# Reshaping a minibinder against a Copia-like domain from Gossypium stocksii

The binder covered a mostly helical surface, where leucines, an isoleucine, a valine and a tryptophan formed a hydrophobic patch, bordered by polar side chains and the start of the chain. This surface belonged to the retrotransposon Copia-like N-terminal domain-containing protein of Gossypium stocksii.

Target sequence: MTVKLDEKSFFQWQQHVRLIVEGSKLLGFLDGTLPTPSRFVAAPDGTLTSNPDASMFVQQDKLLVSWLLSTISTSLLSCFTIAKTAYDVWTIVNWLFAASTSTKVSRVRHELHSVQKGEVSV

The starting minibinder had 65 residues: DDDDDDDDADVLAELRRRYPGDFPLYRRGFRLFKRAVRELGLNARSHFSIEQQVAWAAMFAAALQ

Predicted structure:
């Protein structure tokens, strides 16, 4: 990927990352819409046992975090030391660039006035 | 299938078969995948099938483009 996340590349980086992650069926990890398996499941006697699907989910999530961090410029990596999930990384990125986004939203809002309702993402 | 490269040989052969024109890129993607797995304390051989390793190598390769 020729575009790493830095102060000047947010929209290009976001578009590229979203397309790759969506194409790999991992987008639900980023936006929190993927059903998280329970860490435990009930045994027939009513006791809780470990759910192996949760282990796979956590392993996939951790790899996605490593992948996301590999696309972020070294200068910004310290902002992500508290991130534990891909959702955390995605949330931090969107929070860090909220001010830049608001400036560009004004320009994009003018463009979107010519676009039908339902083509604007939330 | 030992640390010398039997598991790596199978994965690398599959990457060469699927992506012959871009094999150097996908080999780099596989190396990044293995580094990530090692840093997580996981073992690629015991936690991921060959198909999963190929898929993750492709994902890391896509980030290099």
């Amino acid at each position: 990927m020729t575009v790493k996340l830095d102060e000047k590349s947010f929209f290009q980086w976001q578009q590229h990352v979203r397309l790759i992650v969506e194409g790999s069926k991992l987008l639900g990890f980023l936006d929190g819409t993927l059903p998280t398996p329970s860490r435990f499941v009930a045994a027939p006697d009513g006791t809780l046992t470990s759910n192996p699907d949760a282990s796979m989910f956590v392993q996939q999530d951790k790899l996605l975090v490593s992948w996301l961090l590999s696309t972020i410029s070294t200068s910004l990596l310290s902002c992500f030391t508290i991130a534990k999930t891909a959702y955390d990384v995605w949330t931090i990125v969107n929070w860090l660039f909220a001010a830049s986004t608001s400036t560009k939203v004004s320009r994009v809002r003018h463009e979107l006035h010519s676009v039908q309702k339902g083509e604007v993402s939330v | 299938d030992d640390d010398d490269d039997d598991d790596d040989a199978d994965v690398l052969a599959e990457l060469r078969r699927r992506y012959p024109g871009d094999f150097p890129l996908y080999r780099r993607g596989f190396r990044l995948f293995k580094r990530a797995v090692r840093e997580l304390g996981l073992n690629a051989r015991s936690h991921f099938s060959i198909e999963q390793q190929v898929a993750w190598a492709a994902m890391f390769a896509a980030a290099l483009q």

It met the target through its second and third helices, the loop between them and its C-terminal end. All structures and effects on binding described here were computed rather than measured. Each mutant was made from, and compared with, the best design up to that point, called the template.

## 1. W56->M/L64->F

In the binder's third helix, W56 lay against target L26, L63 and L64 and hydrogen-bonded to target Q60, while the binder's own L64 made a main-chain hydrogen bond with target M1. The predicted call on swapping both was sharply reduced binding.

The mutant could not be placed reliably on the target. Losing the broad indole ring was a plausible cause, but this pair did not separate the effects of its swaps.

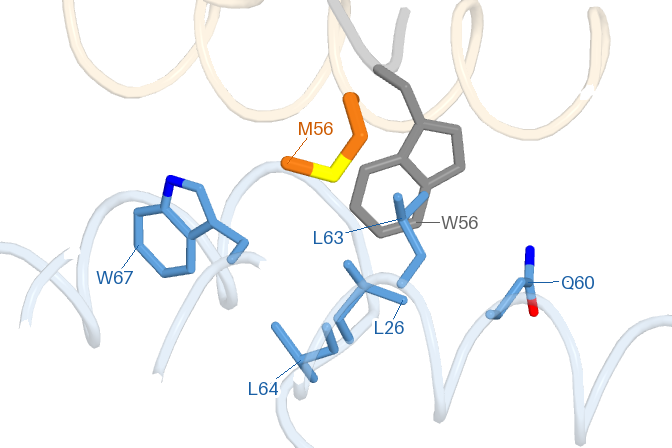
Binder W56->M, with the old side chain in gray, the new one in orange, and target L26, Q60, L63, L64 and W67 in blue. The close-ups each come from a single predicted structure, whose polar contacts are dashed; the text goes by what most predictions agree on, which may be fewer bonds.

## 2. H47->Y/Q65->N

Binder H47, in the loop, rested on target Q59, and the terminal Q65 paired its backbone with those of target M1 and T2. For this mutant, binding was expected to be far weaker than the template's.

Y47 still met target Q59, but N65 only grazed M1 and T2, and binder A63 exchanged its backbone bond to target M1 for one to T2. A loosened tail may have contributed, though either swap could have been responsible.

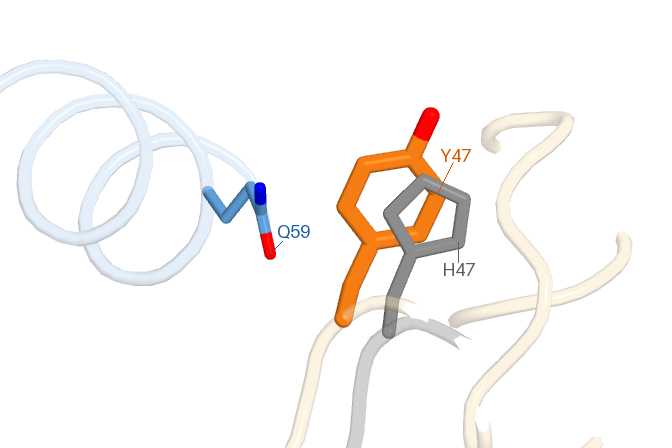
Binder H47->Y beside target Q59.

## 3. L40->A/F60->A

L40, in the binder's second helix, touched target K62 and L63, and F60, in the third, leaned on target W67. With alanine at both sites, computed affinity decreased greatly relative to the template.

No trustworthy bound arrangement emerged. Cutting both side chains to methyl groups probably removed too much hydrophobic surface, in shares that remained unknown.

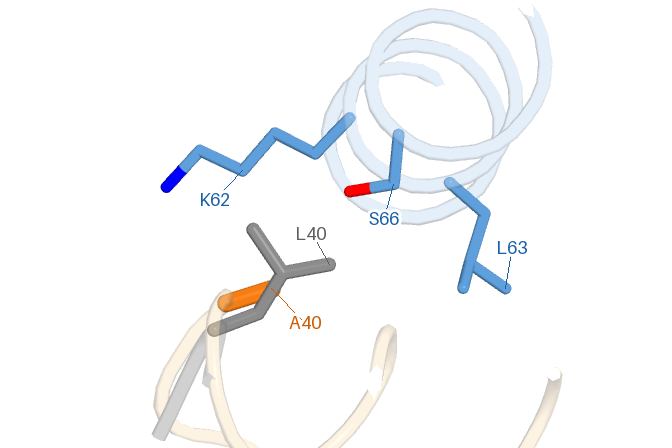
Binder L40->A, with the mutant laid onto the template's pose, near target K62, L63 and S66.

## 4. A63->E

Near the end of the third helix, binder A63 sat against target W67 and shared a backbone hydrogen bond with target M1. The mutant's predicted affinity sank far below the template's.

E63 reached target W67 and T71, and the bond to M1 was gone. A carboxylate is costly to strip of water, so it likely suited this spot beside an aromatic ring much less than a methyl group did.

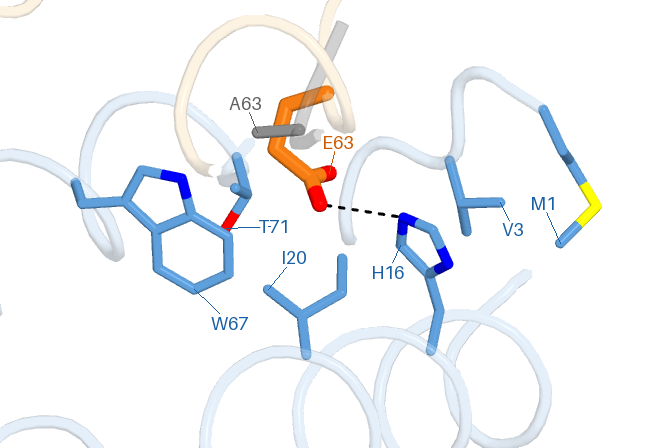
Binder A63->E among target M1, V3, H16, I20, W67 and T71.

## 5. Q52->V

Q52, earlier in the binder's third helix, only brushed target M56. When it became valine, modelled affinity fell.

V52 made no consistent contact, and binder A63 lost its backbone bond to target M1. Valine's branched side chain is poorly suited to helices and may have disturbed this one, since the small local contact explained little.

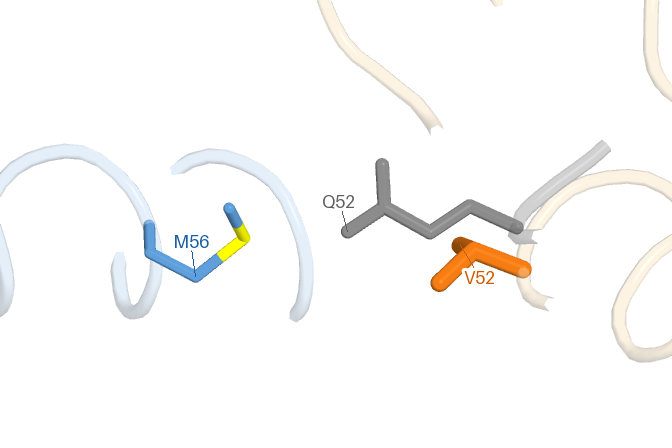
Binder Q52->V near target M56.

## 6. L40->Q/A62->Y

Binder L40 lay against target K62 and L63, and A62, in the third helix, touched target I20. According to the prediction, these swaps made the binder worse at holding the target.

Q40 stayed against target K62 and hydrogen-bonded to its backbone and to S66, but no longer touched L63. Y62 kept target I20 and added a backbone bond with M1. The new hydrogen bonds apparently did not repay the lost leucine contact, the added bulk, or both.

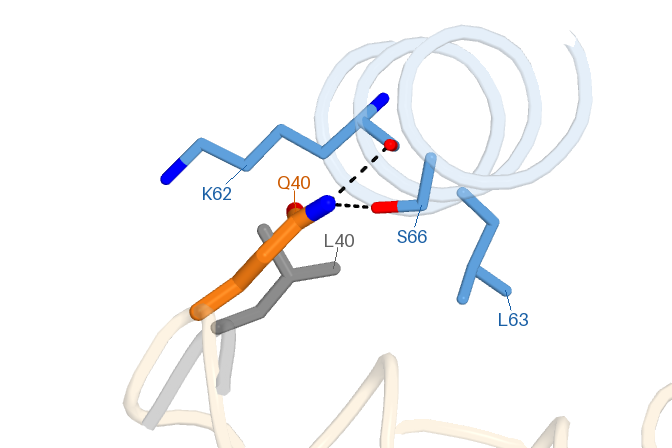
Binder L40->Q with target K62, L63 and S66.

## 7. M59->W

From the third helix, binder M59 nestled among target I20, V21, S24, L26 and W67, and its backbone hydrogen-bonded to W67. For tryptophan here, the prediction was a large reduction in binding.

The complex had no dependable geometry. A rigid double ring was probably too large for a hollow that the slender methionine could thread into.

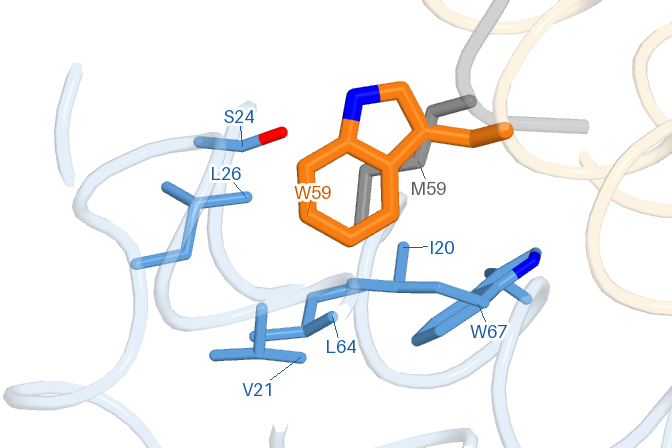
Binder M59->W amid target I20, V21, S24, L26, L64 and W67.

## 8. M59->L

The same binder methionine, lying between target I20, V21, S24, L26 and W67, became leucine, a hydrophobic residue of similar size. Expected binding was much weaker than the template's.

Again the binder found no convincing placement. This suggested that the site was sensitive to shape as well as hydrophobicity, since leucine branches and has a shorter reach.

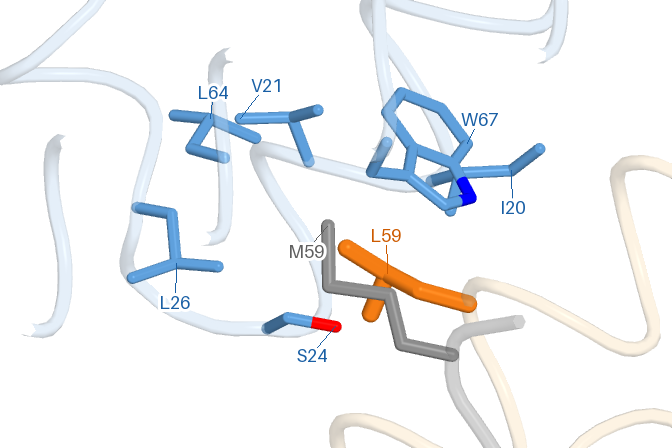
Binder M59->L amid target I20, V21, S24, L26, L64 and W67.

## 9. F48->D

F48 extended from the binder's loop onto target L63. With aspartate in its place, predicted affinity decreased steeply.

D48 had no lasting contact with the target, although binder L42 now reached target L63. Farther away, binder M59 lost target V21, A62 lost target I20, and A63 lost its bond to target M1. Replacing an aromatic ring with a charge seemed to unsettle the whole interface.

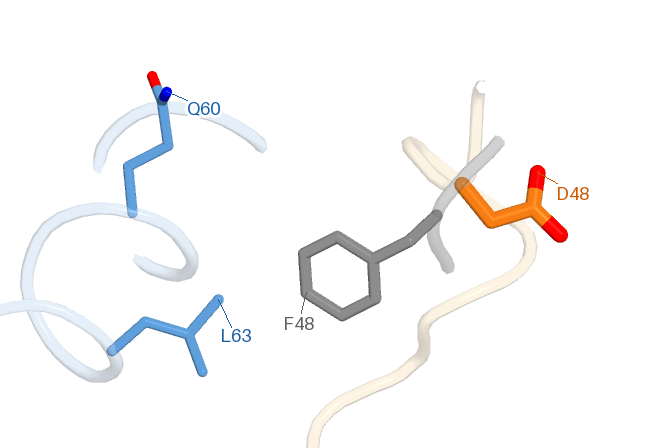
Binder F48->D next to target Q60 and L63.

## 10. M59->L/L64->V

Binder M59 filled the hollow formed by target I20, V21, S24, L26 and W67, while binder L64 bonded through its backbone to target M1. This mutant's computed affinity dropped far below the template's.

L59 kept target I20 and W67, including the backbone bond, but missed V21, S24 and L26, consistent with its shorter reach. V64 only skimmed target T2, binder A63 lost its bond to M1, and binder W56 gained packing against target Q60. The leucine swap had been very costly alone, and valine did not rescue it.

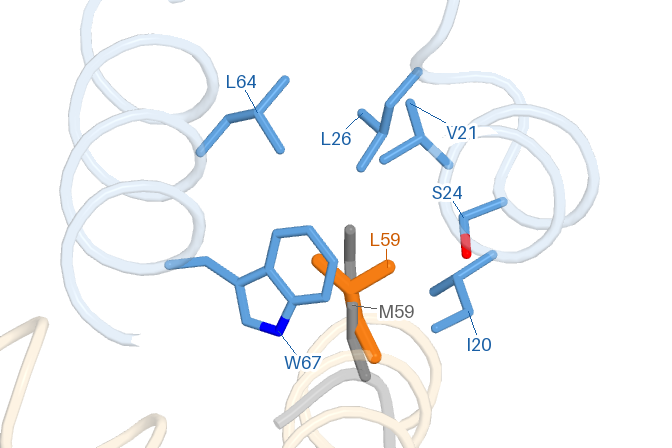
The binder's M59->L swap in the double mutant, with target I20, V21, S24, L26, L64 and W67.

## 11. M59->K

Lysine, also long and unbranched, replaced binder M59 at its site among target I20, V21, S24, L26 and W67. Through this swap, modelled affinity fell a long way.

No reliable pose resulted. Lysine had the reach, but it would presumably have buried a charge among largely nonpolar neighbors with no acidic partner.

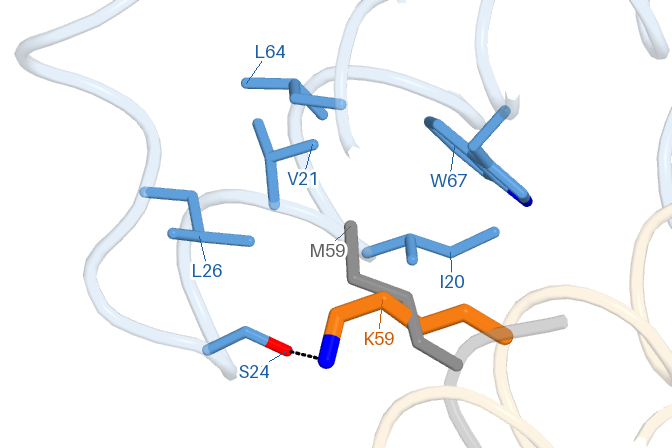
Binder M59->K amid target I20, V21, S24, L26, L64 and W67.

## 12. F60->W

Binder F60 rested its ring on target W67. According to the prediction, tryptophan made the binder better at holding the target, and this mutant became the template.

W60 kept target W67 and spread onto S66 and S70. The larger ring probably helped by covering more of the target helix. Binder A63 lost its backbone bond to target M1 here too, so that bond appeared dispensable.

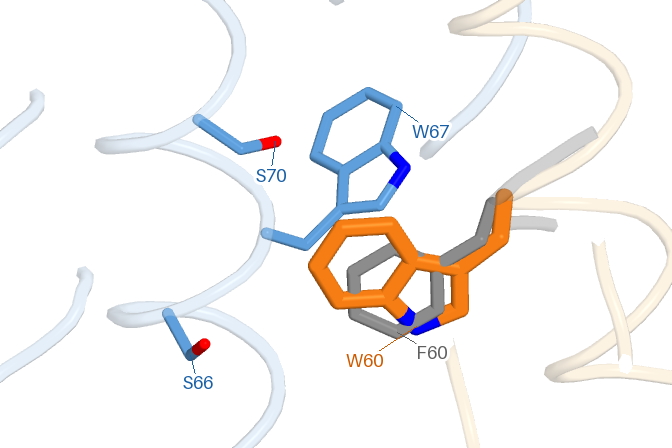
Binder F60->W against target S66, W67 and S70.

## 13. A62->S

In the template now carrying W60, binder A62 touched target I20. The predicted call for serine was reduced binding.

S62 retained I20 and gained a backbone bond with target M1, as tyrosine had. Serine's polarity and weaker helix preference may have outweighed that bond, but the contacts alone did not explain the decline.

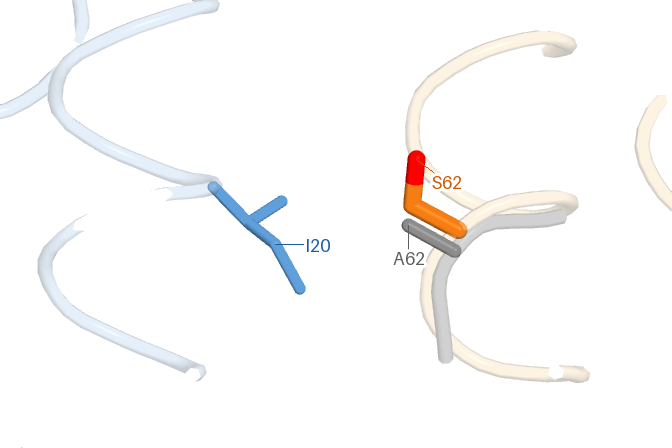
Binder A62->S beside target I20.

## 14. Q52->R

Binder Q52 made only glancing contact with target M56 and Q60 in this template. With arginine there, binding was expected to be weaker.

R52 formed a hydrogen bond to target Q60. An exposed bond competes with water, and this one may not have paid for restraining such a flexible side chain.

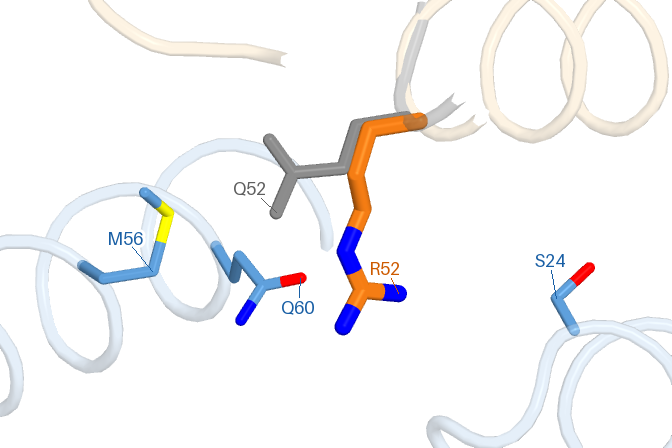
Binder Q52->R with target S24, M56 and Q60.

## 15. W56->M

Binder W56 lay across target L26, Q60, L63 and L64. With methionine introduced on its own, computed affinity decreased drastically relative to the template.

The binder could no longer be positioned with confidence. This isolated a swap from the first mutant, albeit on a later template, and suggested that a thin, flexible chain could not replace the indole over the target's leucine cluster.

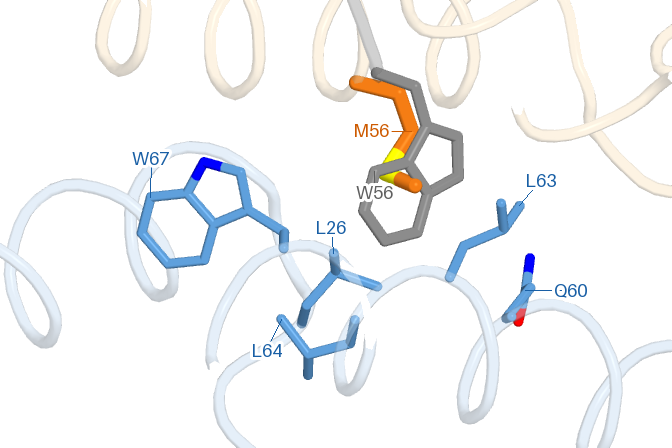
Binder W56->M with target L26, Q60, L63, L64 and W67.

## 16. H47->N

In the binder's loop, H47 still rested on target Q59. The asparagine mutant's predicted affinity rose above the template's, and N47 was carried forward with W60.

N47 only brushed target M56 and Q59, while binder A63 regained its backbone bond with target M1. The local contacts did not account for the gain. Asparagine tolerates unusual backbone angles, so it may have let the loop sit more comfortably.

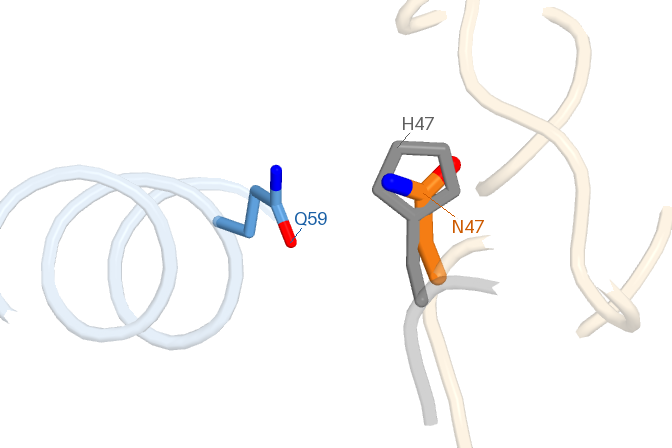
Binder H47->N beside target Q59.

## 17. Q52->R

With N47 and W60 in place, binder Q52 lightly touched target M56. When arginine was introduced on this background, modelled affinity fell.

R52 lay against target M56 and hydrogen-bonded to Q60. The added contacts again brought no benefit, perhaps because of the same cost of ordering a long side chain.

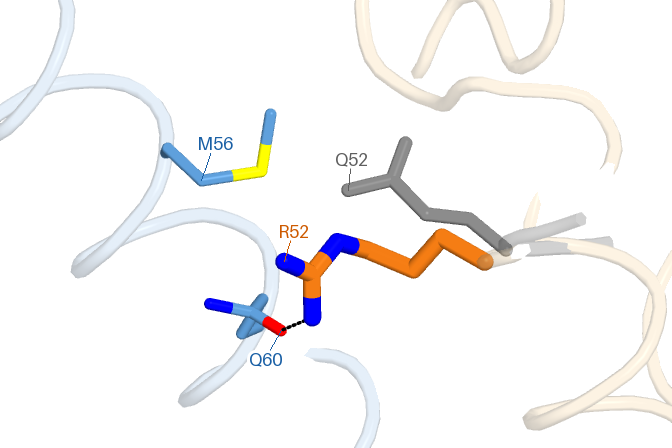
Binder Q52->R near target M56 and Q60.

## 18. L32->R/Q52->R

L32, in the binder's second helix, had no persistent target contact, and Q52 just grazed target M56. According to the prediction, the paired arginines made the binder better at holding the target, and both were kept.

R52 now hydrogen-bonded to the backbone of target S24 as well as to Q60. In the binder's loop, L42 gained target L63 and F48 gained target Q60. Since Q52->R alone had lost ground on the same template, L32->R made the difference, yet R32 had no stable contact either. It may have acted indirectly, through the binder's fold or charge, and it was never tested alone.

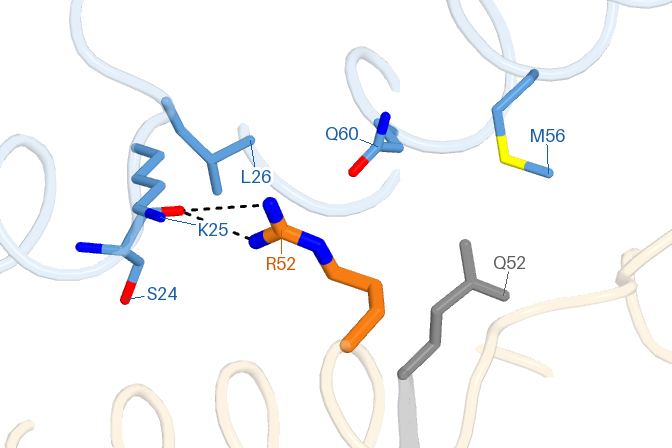
The binder's Q52->R swap in the double mutant, with target S24, K25, L26, M56 and Q60.

## The resulting design

The best design overall carried L32->R/H47->N/Q52->R/F60->W. Its interface was modelled with confidence, and its predicted binding was far better than the starting design's.

Final sequence: DDDDDDDDADVLAELRRRYPGDFPLYRRGFRRFKRAVRELGLNARSNFSIERQVAWAAMWAAALQ

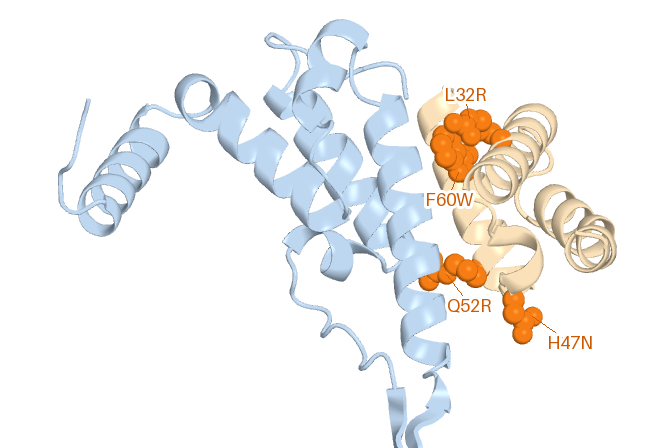
The whole final complex, with the target in pale blue, the binder in pale orange and the side chains that differ from the start as orange spheres.

## What this target wanted from a binder

The predictions favored a closely fitted hydrophobic face on the binder's third helix. That meant tryptophan at 56 over target L26, L63 and L64, methionine at 59 in the hollow between target I20, V21, S24, L26 and W67, and tryptophan at 60 across target S66, W67 and S70. Binder F33, V37, L40, L42 and F48 surrounded target L63 with nonpolar side chains, and alanine remained the preferred residue at binder positions 62 and 63.

At the rim, the predictions favored asparagine at binder position 47, and the best design kept the backbone of Q65 paired with target M1 and T2. Arginine at binder position 52, bridging target S24 and Q60, was favored only together with arginine at 32.

They argued against replacing binder W56 or M59, even with the other hydrophobic residues tried, against trimming positions 40 and 60 together, and against putting charge into the hydrophobic contact at 48, 59 or 63. An added hydrogen bond was a poor guide to improvement, since several mutants gained one and were still predicted to bind more weakly.